Computed binding of a nanobody to a streptococcal bacteriocin immunity protein: a mutation-by-mutation account

The target is a bacteriocin immunity protein from Streptococcus, one of a family that protects bacteria from antimicrobial peptides. The binder is a nanobody, a single antibody domain that binds mainly through three loops, CDR1, CDR2 and CDR3. Residues are numbered sequentially along each chain.

Target sequence: MNKECHSLYRQIQLSYGNAGIRENEELSQMLLTASNQLIRSENVSLVAARLNRQLDLYLASHALKLPQAMLVLKQKLQVEAQNYRVAKVPSVMLTLFGFGKK

Starting nanobody: QVQLVESGGGSVQAGGSLRLSCAASGSFSSVYAMGWFRQAPGKEREGVAALIKVTGSTYYANSVKGRFTVSLDNAKNTVYLQMNSLKPEDTALYYCAAHAFVDDSGGDVRIKEYWGQGTQVTVSA

Structure prediction before any mutation:
Amino acid sequence: MNKECHSLYRQIQLSYGNAGIRENEELSQMLLTASNQLIRSENVSLVAARLNRQLDLYLASHALKLPQAMLVLKQKLQVEAQNYRVAKVPSVMLTLFGFGKK
Amino acid sequence: QVQLVESGGGSVQAGGSLRLSCAASGSFSSVYAMGWFRQAPGKEREGVAALIKVTGSTYYANSVKGRFTVSLDNAKNTVYLQMNSLKPEDTALYYCAAHAFVDDSGGDVRIKEYWGQGTQVTVSA
């Protein structure tokens, strides 16, 4: 894996190592899927954009709550996703400011 | 615990400019987005501009694109709204807002929304 791929992969693994995340079937499946996509494609910005959107949807469906162990990953995803057509995919956070679809 | 203090509102003639400021204090390392809403008399509150802190990405309502610019000074934890080519239709109470991750219970965080008290902008014909 290239340096950027390895960095994202490692952060996903750090979050996945948290027991609370492993017991959360929804989040653990997202992380496993993203890890496999990263290994297969090495397209860091695409994988980051997809996972970031999934976490935004998770926040929207879980009273805007997120396990604390996911916070560092969430912030990294926002940075890594900015190069993958970020302007075309509004986040749940922009929805809270009245932009994008509800 | 994020406190927001707006300043820079006032009265101006159409075509004029104003710059609003919103200083954030408290736990602003947890703030991930800041922006501006406005509410005119008899209308619903609407989003005006927003900025994602970590990326610097900015977003605008269609009614203000090309005239308003939102920006962030990370050193001062202050978001600005530069308003140019003002129109009477821009007359409103302008609110600063911030969204932050805060502790919720032991192992979780949640998004909390913080609001300033608002600053009046009046644009006369």
């Amino acid at each position: 894996m290239n340096k950027e791929c390895h960095s994202l992969y490692r952060q996903i693994q750090l979050s996945y190592g948290n027991a609370g995340i492993r017991e959360n079937e929804e989040l653990s499946q997202m992380l496993l899927t993203a890890s496999n996509q990263l290994i297969r494609s090495e397209n860091v910005s695409l994988v980051a954009a997809r996972l970031n959107r999934q976490l935004d949807l998770y926040l929207a469906s879980h009273a805007l709550k997120l396990p604390q162990a996911m916070l560092v990953l969430k912030q990294k995803l926002q940075v890594e996703a900015q190069n993958y057509r970020v302007a075309k995919v509004p986040s749940v956070m922009l929805t809270l400011f009245g932009f994008g679809k509800k | 615990q994020v406190q927001l203090v707006e300043s820079g509102g006032g009265s101006v003639q159409a075509g004029g400019s104003l710059r609003l400021s919103c200083a954030a204090s408290g736990s602003f390392s947890s703030v991930y987005a800041m922006g501006w809403f406005r509410q005119a008399p008899g209308k619903e509150r609407e989003g005006v501009a927003a900025l994602i802190k970590v990326t610097g990405s900015t977003y605008y309502a269609n009614s203000v694109k090309g005239r308003f610019t939102v920006s962030l000074d990370n050193a001062k934890n202050t978001v600005y709204l530069q308003m140019n080519s003002l129109k009477p239709e821009d007359t409103a109470l302008y609110y600063c807002a911030a969204h932050a991750f805060v502790d919720d219970s032991g192992g979780d965080v949640r998004i909390k929304e913080y609001w300033g008290q608002g600053t009046q902008v009046t644009v006369s014909a």

The structures and the binding effects described here are all computed rather than measured; plausible as they may be, they remain predictions.

In the starting model, the nanobody covers a largely greasy patch on the target. Binder residues Y32 and A33 in CDR1, F37 in the framework and A50 in CDR2 meet target residues M93, F97 and F99. In CDR2, V54 and T55 lie against target Q78 and V79, while I52 and Y59 touch target L94. CDR3 does the most work. Its H99 sits on target L96 and F97, and its F101 reaches L59, L71 and M93. Further along, D104 forms a salt bridge with target K65, and the backbones of G107, V109 and I111 hydrogen-bond with those of target Q68, L66 and L64. Each mutant below is compared with the parent sequence, meaning the best design up to that point.

The first mutant is A97L/D104F, with both mutations in CDR3. It has been scored against the parent sequence, and its binding is predicted to be far worse. In the parent, A97 makes only slight contact with target F97, and D104 pairs with target K65. The mutant has no reliable modelled pose, so its new contacts cannot be read. One likely factor is charge: phenylalanine cannot form the salt bridge that aspartate makes with lysine. The added bulk at 97 may also matter, and the pair does not separate the two. The parent stays.

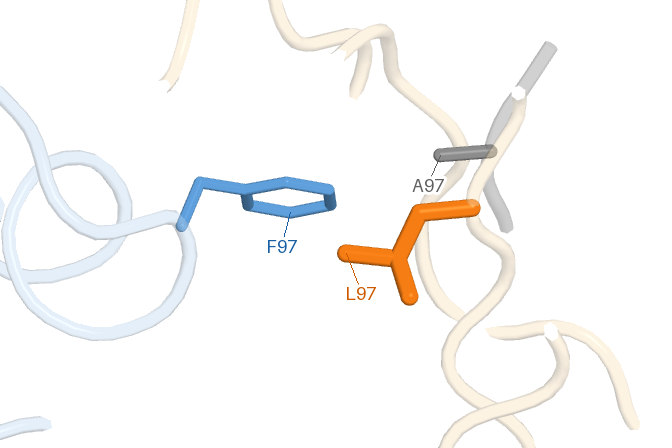
Close-up of A97L with target residue F97; the old side chain is gray, the new one orange and the target blue. Dashes in these pictures mark polar contacts in a single prediction; some don't hold up in repeat predictions, and the text doesn't count them.

Change: A97V/H99D. Predicted effect on the binder's hold on the target: much looser. H99 in the parent lies across target L96 and F97, with A97 close by at the edge of F97. Again the model settles on no dependable pose. Aspartate is small and charged, which probably suits a greasy surface poorly, although valine at 97 changes at the same time and could contribute. The parent is unchanged.

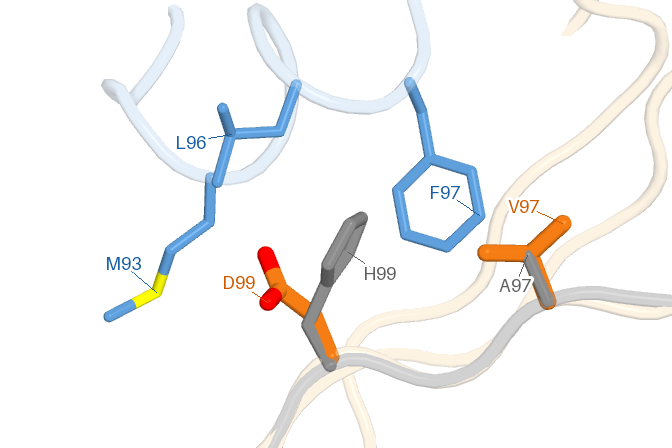
Close-up of H99D and A97V, laid onto the earlier design's pose, with target residues M93, L96 and F97.

Next comes D104L/V109Y. What this pair does to binding, according to the prediction, is weaken it severely. D104 holds the salt bridge to target K65. V109 sits on target L66 and Q68, and its backbone hydrogen-bonds with that of L66. No trustworthy pose emerges for the mutant. Tyrosine is much larger than valine and may not fit where V109 rests, but the lost charge at 104 is an equally open explanation here. The mutant is set aside.

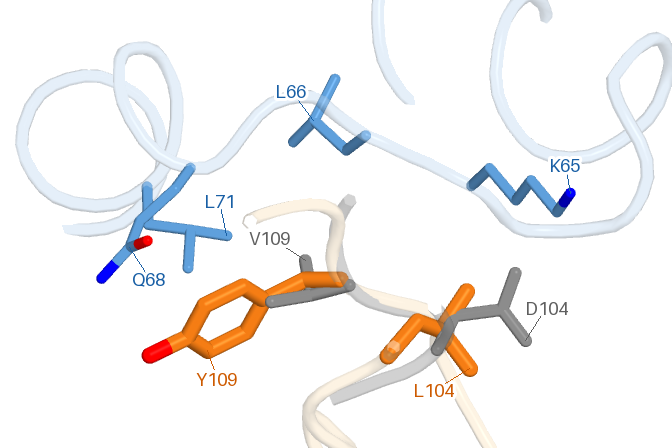
Close-up of V109Y and D104L with target residues K65, L66, Q68 and L71.

The mutant H99Y/D104L carries the same leucine at 104 with a different partner. It is predicted to bind the target far better, and it becomes the parent sequence. Y99 keeps the contacts of H99 with target L96 and F97, and its side chain adds a hydrogen bond to the backbone of L96. L104 gives up the salt bridge but still lies against K65. Elsewhere, Y32 moves from target M93 to Q78, V92 and L96, while I52 and Y59 lose L94. A plausible reason for the gain is that tyrosine offers both an aromatic face and a polar group at position 99. The result also shows that the salt bridge is not essential in this model, and it makes tyrosine at 109 a likelier culprit in the previous mutant.

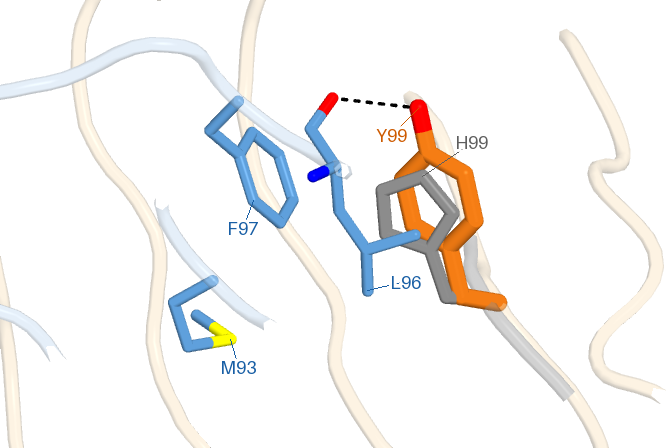
Close-up of H99Y with target residues M93, L96 and F97.

Change: F101Y/I111L, again in CDR3. Predicted effect on the binder's hold: tighter, by a plain margin. In the new parent, F101 touches target L59 and L71, and I111 sits on L64. After the mutations, Y101 keeps only L71, while L111 keeps L64 and adds L96. The backbone hydrogen bond between position 111 and L64 remains, but a hydrogen bond from D103 to target Q68 disappears. The extra greasy contact made by L111 may help; the contacts at 101 do not show a benefit from tyrosine. Both mutations are carried forward.

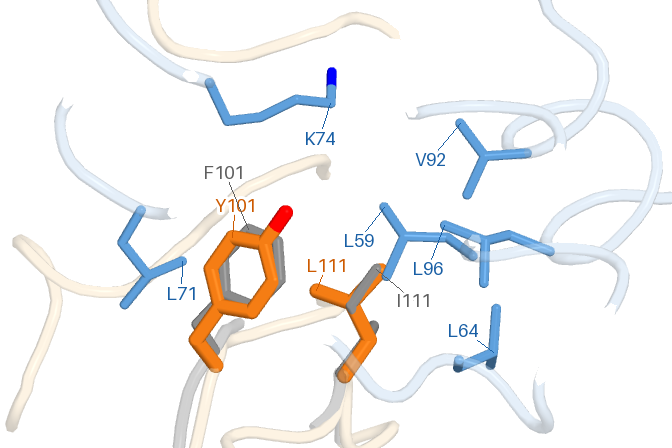
Close-up of I111L and F101Y with target residues L59, L64, L71, K74, V92 and L96.

The G107S/L111F mutant has been scored against this parent, and its computed binding is judged worse. G107 contributes a backbone hydrogen bond with target Q68, which S107 retains. At 111, phenylalanine trades L96 for L59, L71 and M93, keeping L64 and the backbone bond. The whole pose shifts, and Y32 leaves V92 and L96 for M93, with a new hydrogen bond to Q78. Phenylalanine is bulkier than leucine, so it may be what displaces the loop, but serine at 107 cannot be excluded. The parent stays.

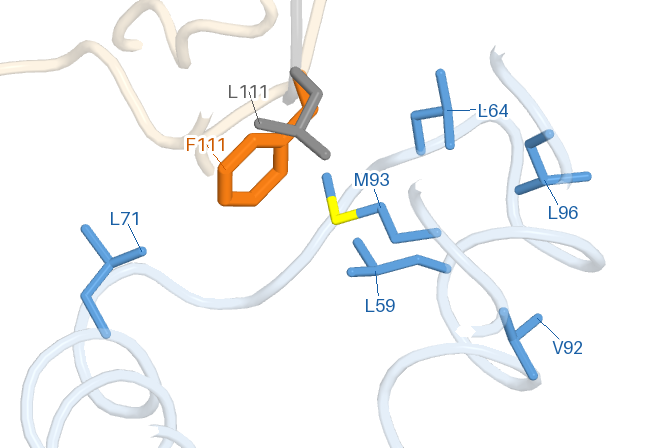
Close-up of L111F with target residues L59, L64, L71, V92, M93 and L96.

I52T/S57R moves attention to CDR2. The modelled outcome is that it binds the target better, and it becomes the parent sequence. I52 sits on target M93, and T52 keeps that contact despite being more polar. S57 has no steady contact with the target, whereas R57 packs against V86 and its side chain hydrogen-bonds to the backbone there. The long, polar arginine probably helps by reaching a part of the target that serine leaves untouched. Threonine's own share is unknown.

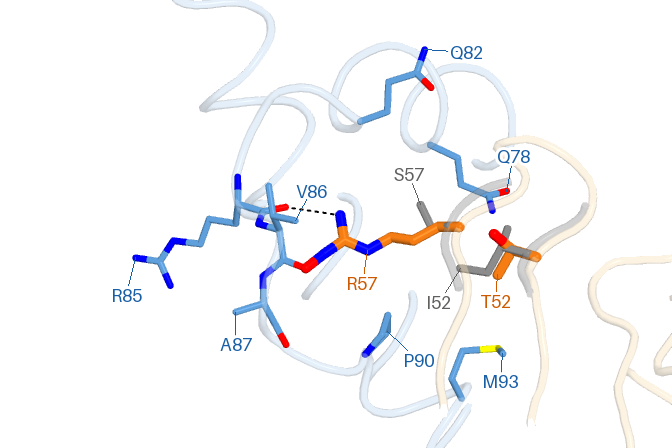
Close-up of I52T and S57R with target residues Q78, Q82, R85, V86, A87, P90 and M93.

What Y59H/R110S does to binding is, by prediction, weaken it. Y59, in CDR2, lies against target V89, P90, M93 and F99, and H59 still touches all four. R110, in CDR3, packs along target K65; S110 loses that contact and instead hydrogen-bonds to the backbone of L64. R57 also gains a hydrogen bond to the backbone of Q82. Histidine is smaller and more polar than tyrosine, so it may fill this greasy area less well, while the shorter serine gives up reach. The two effects cannot be separated, and the parent is kept.

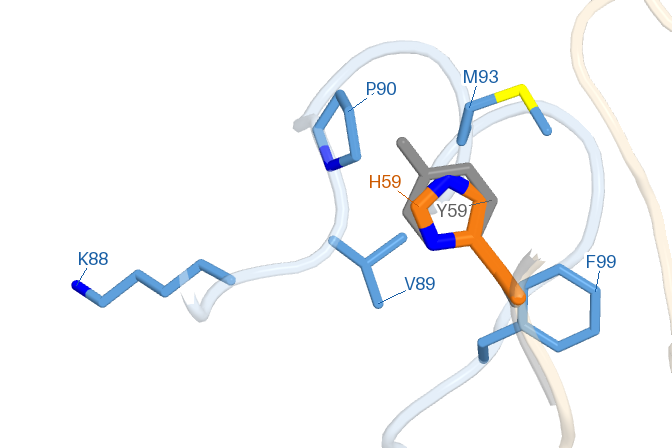
Close-up of Y59H with target residues K88, V89, P90, M93 and F99.

Change: L51K/Y99F. Its hold on the target is computed to be much looser. L51, in CDR2, only grazes target M93, and K51 has no steady contact. F99 still covers L96 and F97 but lacks the hydrogen bond to the backbone of L96, because phenylalanine has no hydroxyl group. Contacts also vanish between T52 and M93, V54 and Q78, and L111 and L96. The missing hydrogen bond is a reasonable part of the explanation, though a charged lysine near a greasy patch may also cost binding. The mutant is not carried forward.

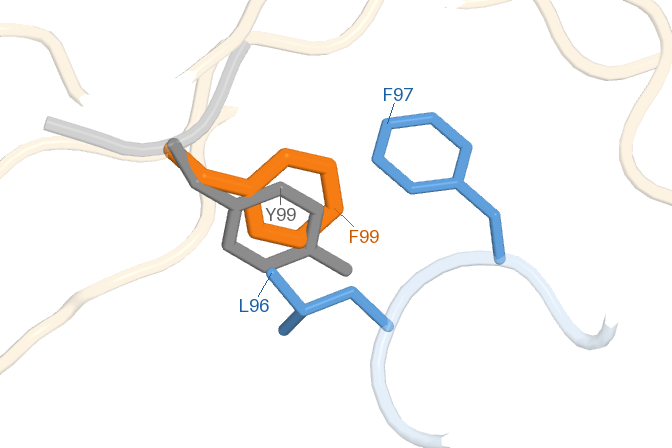
Close-up of Y99F with target residues L96 and F97.

The next mutant, L51G/L111I, has been scored against the same parent, and its predicted binding is worse. G51 loses the slight contact that L51 has with M93. I111 keeps L64, L96 and the backbone bond, and even adds L59. V109 loses its contact with L71, while Y32 gains M93. The contacts at 111 therefore do not explain the loss. Glycine removes a greasy side chain at 51, which may be part of it, but isoleucine is not cleared either. The parent stands.

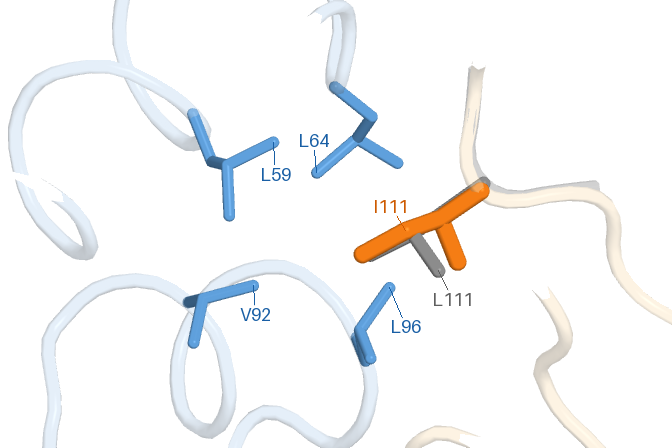
Close-up of L111I with target residues L59, L64, V92 and L96.

Y101Q/L111V brings two more CDR3 mutations, and the model expects it to bind the target far worse. Y101 rests on target L71, and L111 on L64 and L96. The mutant yields no pose firm enough to interpret. Both mutations shrink the greasy surface, since glutamine lacks an aromatic ring and valine is shorter than leucine, and that shared loss is the simplest inference. Which one matters more is not shown. The parent is unchanged.

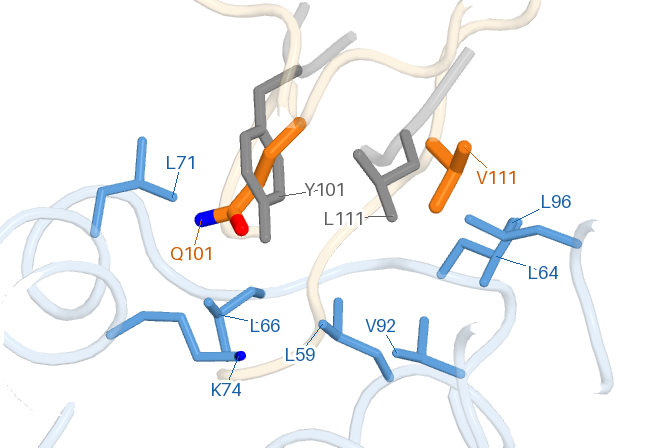
Close-up of L111V and Y101Q, laid onto the earlier design's pose, with target residues L59, L64, L66, L71, K74, V92 and L96.

What Y99N/Y101F does to binding is weaken it greatly, according to the prediction. N99 still touches L96 and F97 but loses the hydrogen bond to the backbone of L96. F101 keeps L71 and regains L59. Around them, Y32 exchanges L96 for Q78, A50 loses F97, V54 loses Q78, and A97 gains F97. Asparagine has no aromatic ring to spread over the greasy patch, so it is the likelier cause, given that F101 gains contact. Still, the pair was scored together. It is not kept.

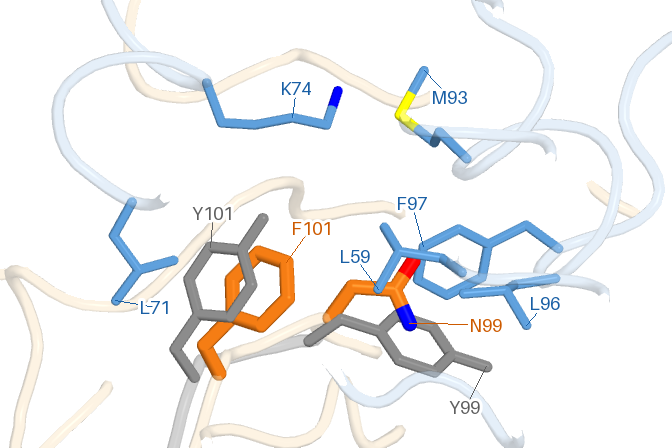
Close-up of Y99N and Y101F with target residues L59, L71, K74, M93, L96 and F97.

Change: G35W/V54Y, one mutation in CDR1 and one in CDR2. Computed effect on the binder's hold: far looser. G35 barely meets target F97, and V54 packs against Q75 and Q78. The mutant has no confident placement on the target. Both mutations replace a small side chain with a large aromatic one, and crowding is the natural inference, with neither mutation singled out. The parent remains.

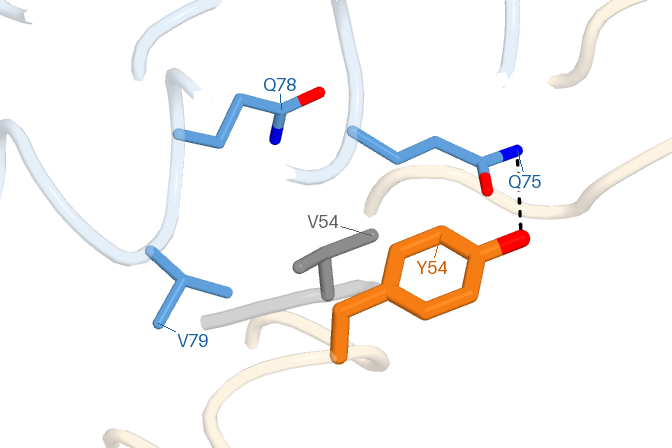
Close-up of V54Y with target residues Q75, Q78 and V79.

The A33V/R57Q mutant is predicted to bind the target worse. V33, in CDR1, keeps the contact of A33 with M93 and adds F97. Q57, however, loses both the packing on V86 and the hydrogen bond to its backbone, and only brushes R85. T52 also loses M93, and L111 loses L96. Glutamine is shorter than arginine, so lost reach at 57 fits the result, though valine at 33 may disturb its neighbors. The parent is retained.

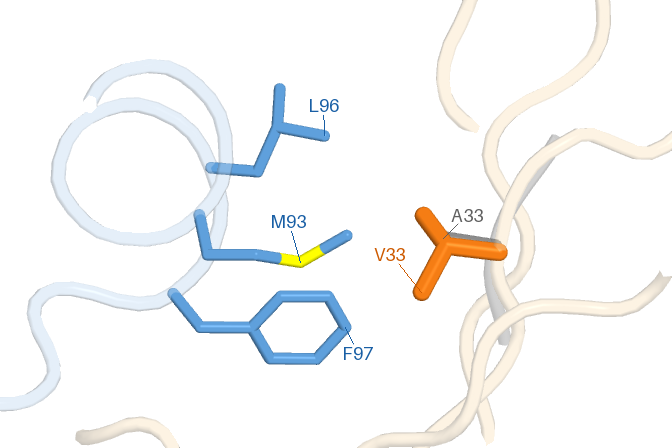
Close-up of A33V with target residues M93, L96 and F97.

Y32N/L111F has been scored against the parent sequence, with binding judged far worse by the model. In the parent, Y32 covers target V92 and L96, and L111 sits on L64 and L96. No reliable pose is found for the mutant. Asparagine is small and polar where tyrosine offers a broad aromatic surface, which probably costs greasy contact. Phenylalanine at 111 also belongs to an earlier mutant with weaker predicted binding, so both mutations remain suspects.

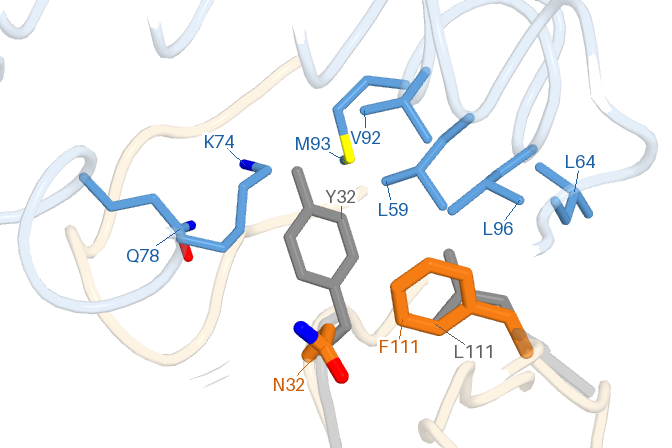
Close-up of Y32N and L111F, laid onto the earlier design's pose, with target residues L59, L64, K74, Q78, V92, M93 and L96.

Change: R57Y/L111M. Predicted effect on the hold: looser. Y57 swaps the arginine's contacts at V86 for packing on Q82 and a hydrogen bond to the backbone there. M111 keeps L64, L96 and the backbone bond, and adds V92. Contact at 111 thus grows while predicted binding falls. Losing the arginine's site at V86 may be the reason, but the contacts do not settle it. The parent stays.

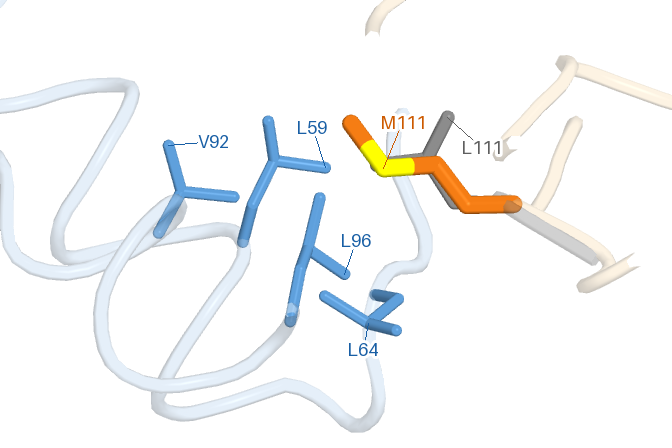
Close-up of L111M with target residues L59, L64, V92 and L96.

What Y32N/T55R does to binding is, in the model, weaken it badly. N32 loses V92 and L96 and merely grazes Q78 and F97. T55, in CDR2, packs on Q78 and Q82, whereas R55 only just meets Q82. The pose shifts: A33 loses M93, and both F37 and A50 lose F97. The loss of an aromatic side chain at 32 is again a fitting inference, with arginine at 55 as a possible contributor. The parent sequence is not replaced.

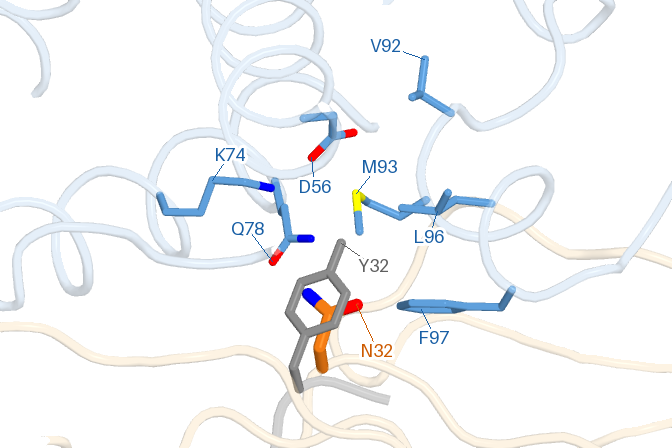
Close-up of Y32N with target residues D56, K74, Q78, V92, M93, L96 and F97.

The best design is therefore the parent that carries H99Y, D104L, F101Y, I111L, I52T and S57R. It is predicted to bind far better than the starting nanobody, and its modelled interface is confident.

Final sequence: QVQLVESGGGSVQAGGSLRLSCAASGSFSSVYAMGWFRQAPGKEREGVAALTKVTGRTYYANSVKGRFTVSLDNAKNTVYLQMNSLKPEDTALYYCAAYAYVDLSGGDVRLKEYWGQGTQVTVSA

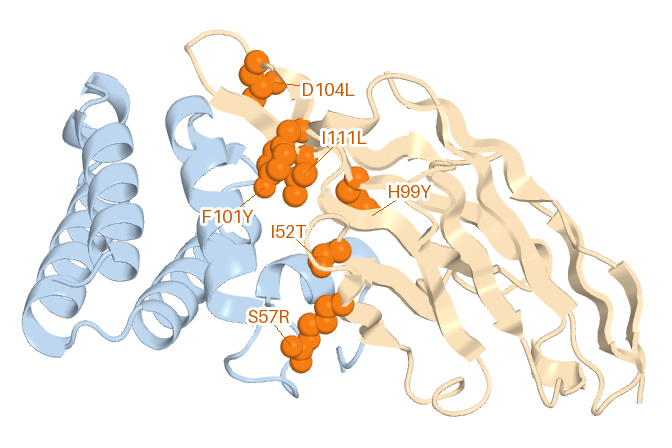
The whole final complex, with the target pale blue, the binder pale orange and the side chains that differ from the start shown as orange spheres.

What this target wants from a binder, as far as the predictions go, is a greasy, partly aromatic surface with a few well-placed polar groups. The center is target M93, L96 and F97, with V92 and F99 beside them. Binder position 99 favors tyrosine, which combines an aromatic ring with a hydrogen bond to the backbone of L96; the mutants with aspartate, phenylalanine or asparagine there all score far worse, each alongside a second mutation. Position 32 also favors tyrosine, since both mutants with asparagine fare badly. Tyrosine at 59 looks worth keeping, on thinner evidence.

Along target L64 to Q68, the predictions favor leucine at 111, together with the backbone hydrogen bonds from 107, 109 and 111. Isoleucine, valine, methionine and phenylalanine at 111 all appear in weaker mutants, but never alone, and some make more contacts than leucine does. Position 104 accepts leucine against K65 without a salt bridge. Position 101 works with tyrosine, while glutamine there is doubtful.

At the edge of the site, arginine at 57 is favored for its reach to V86; glutamine and tyrosine both lose that contact. The predictions advise against adding bulk at 97, 109, 35 or 54, and against charge or lost greasy surface at 51. Because every mutant carries two mutations, these cautions are leads to test one at a time, not settled rules.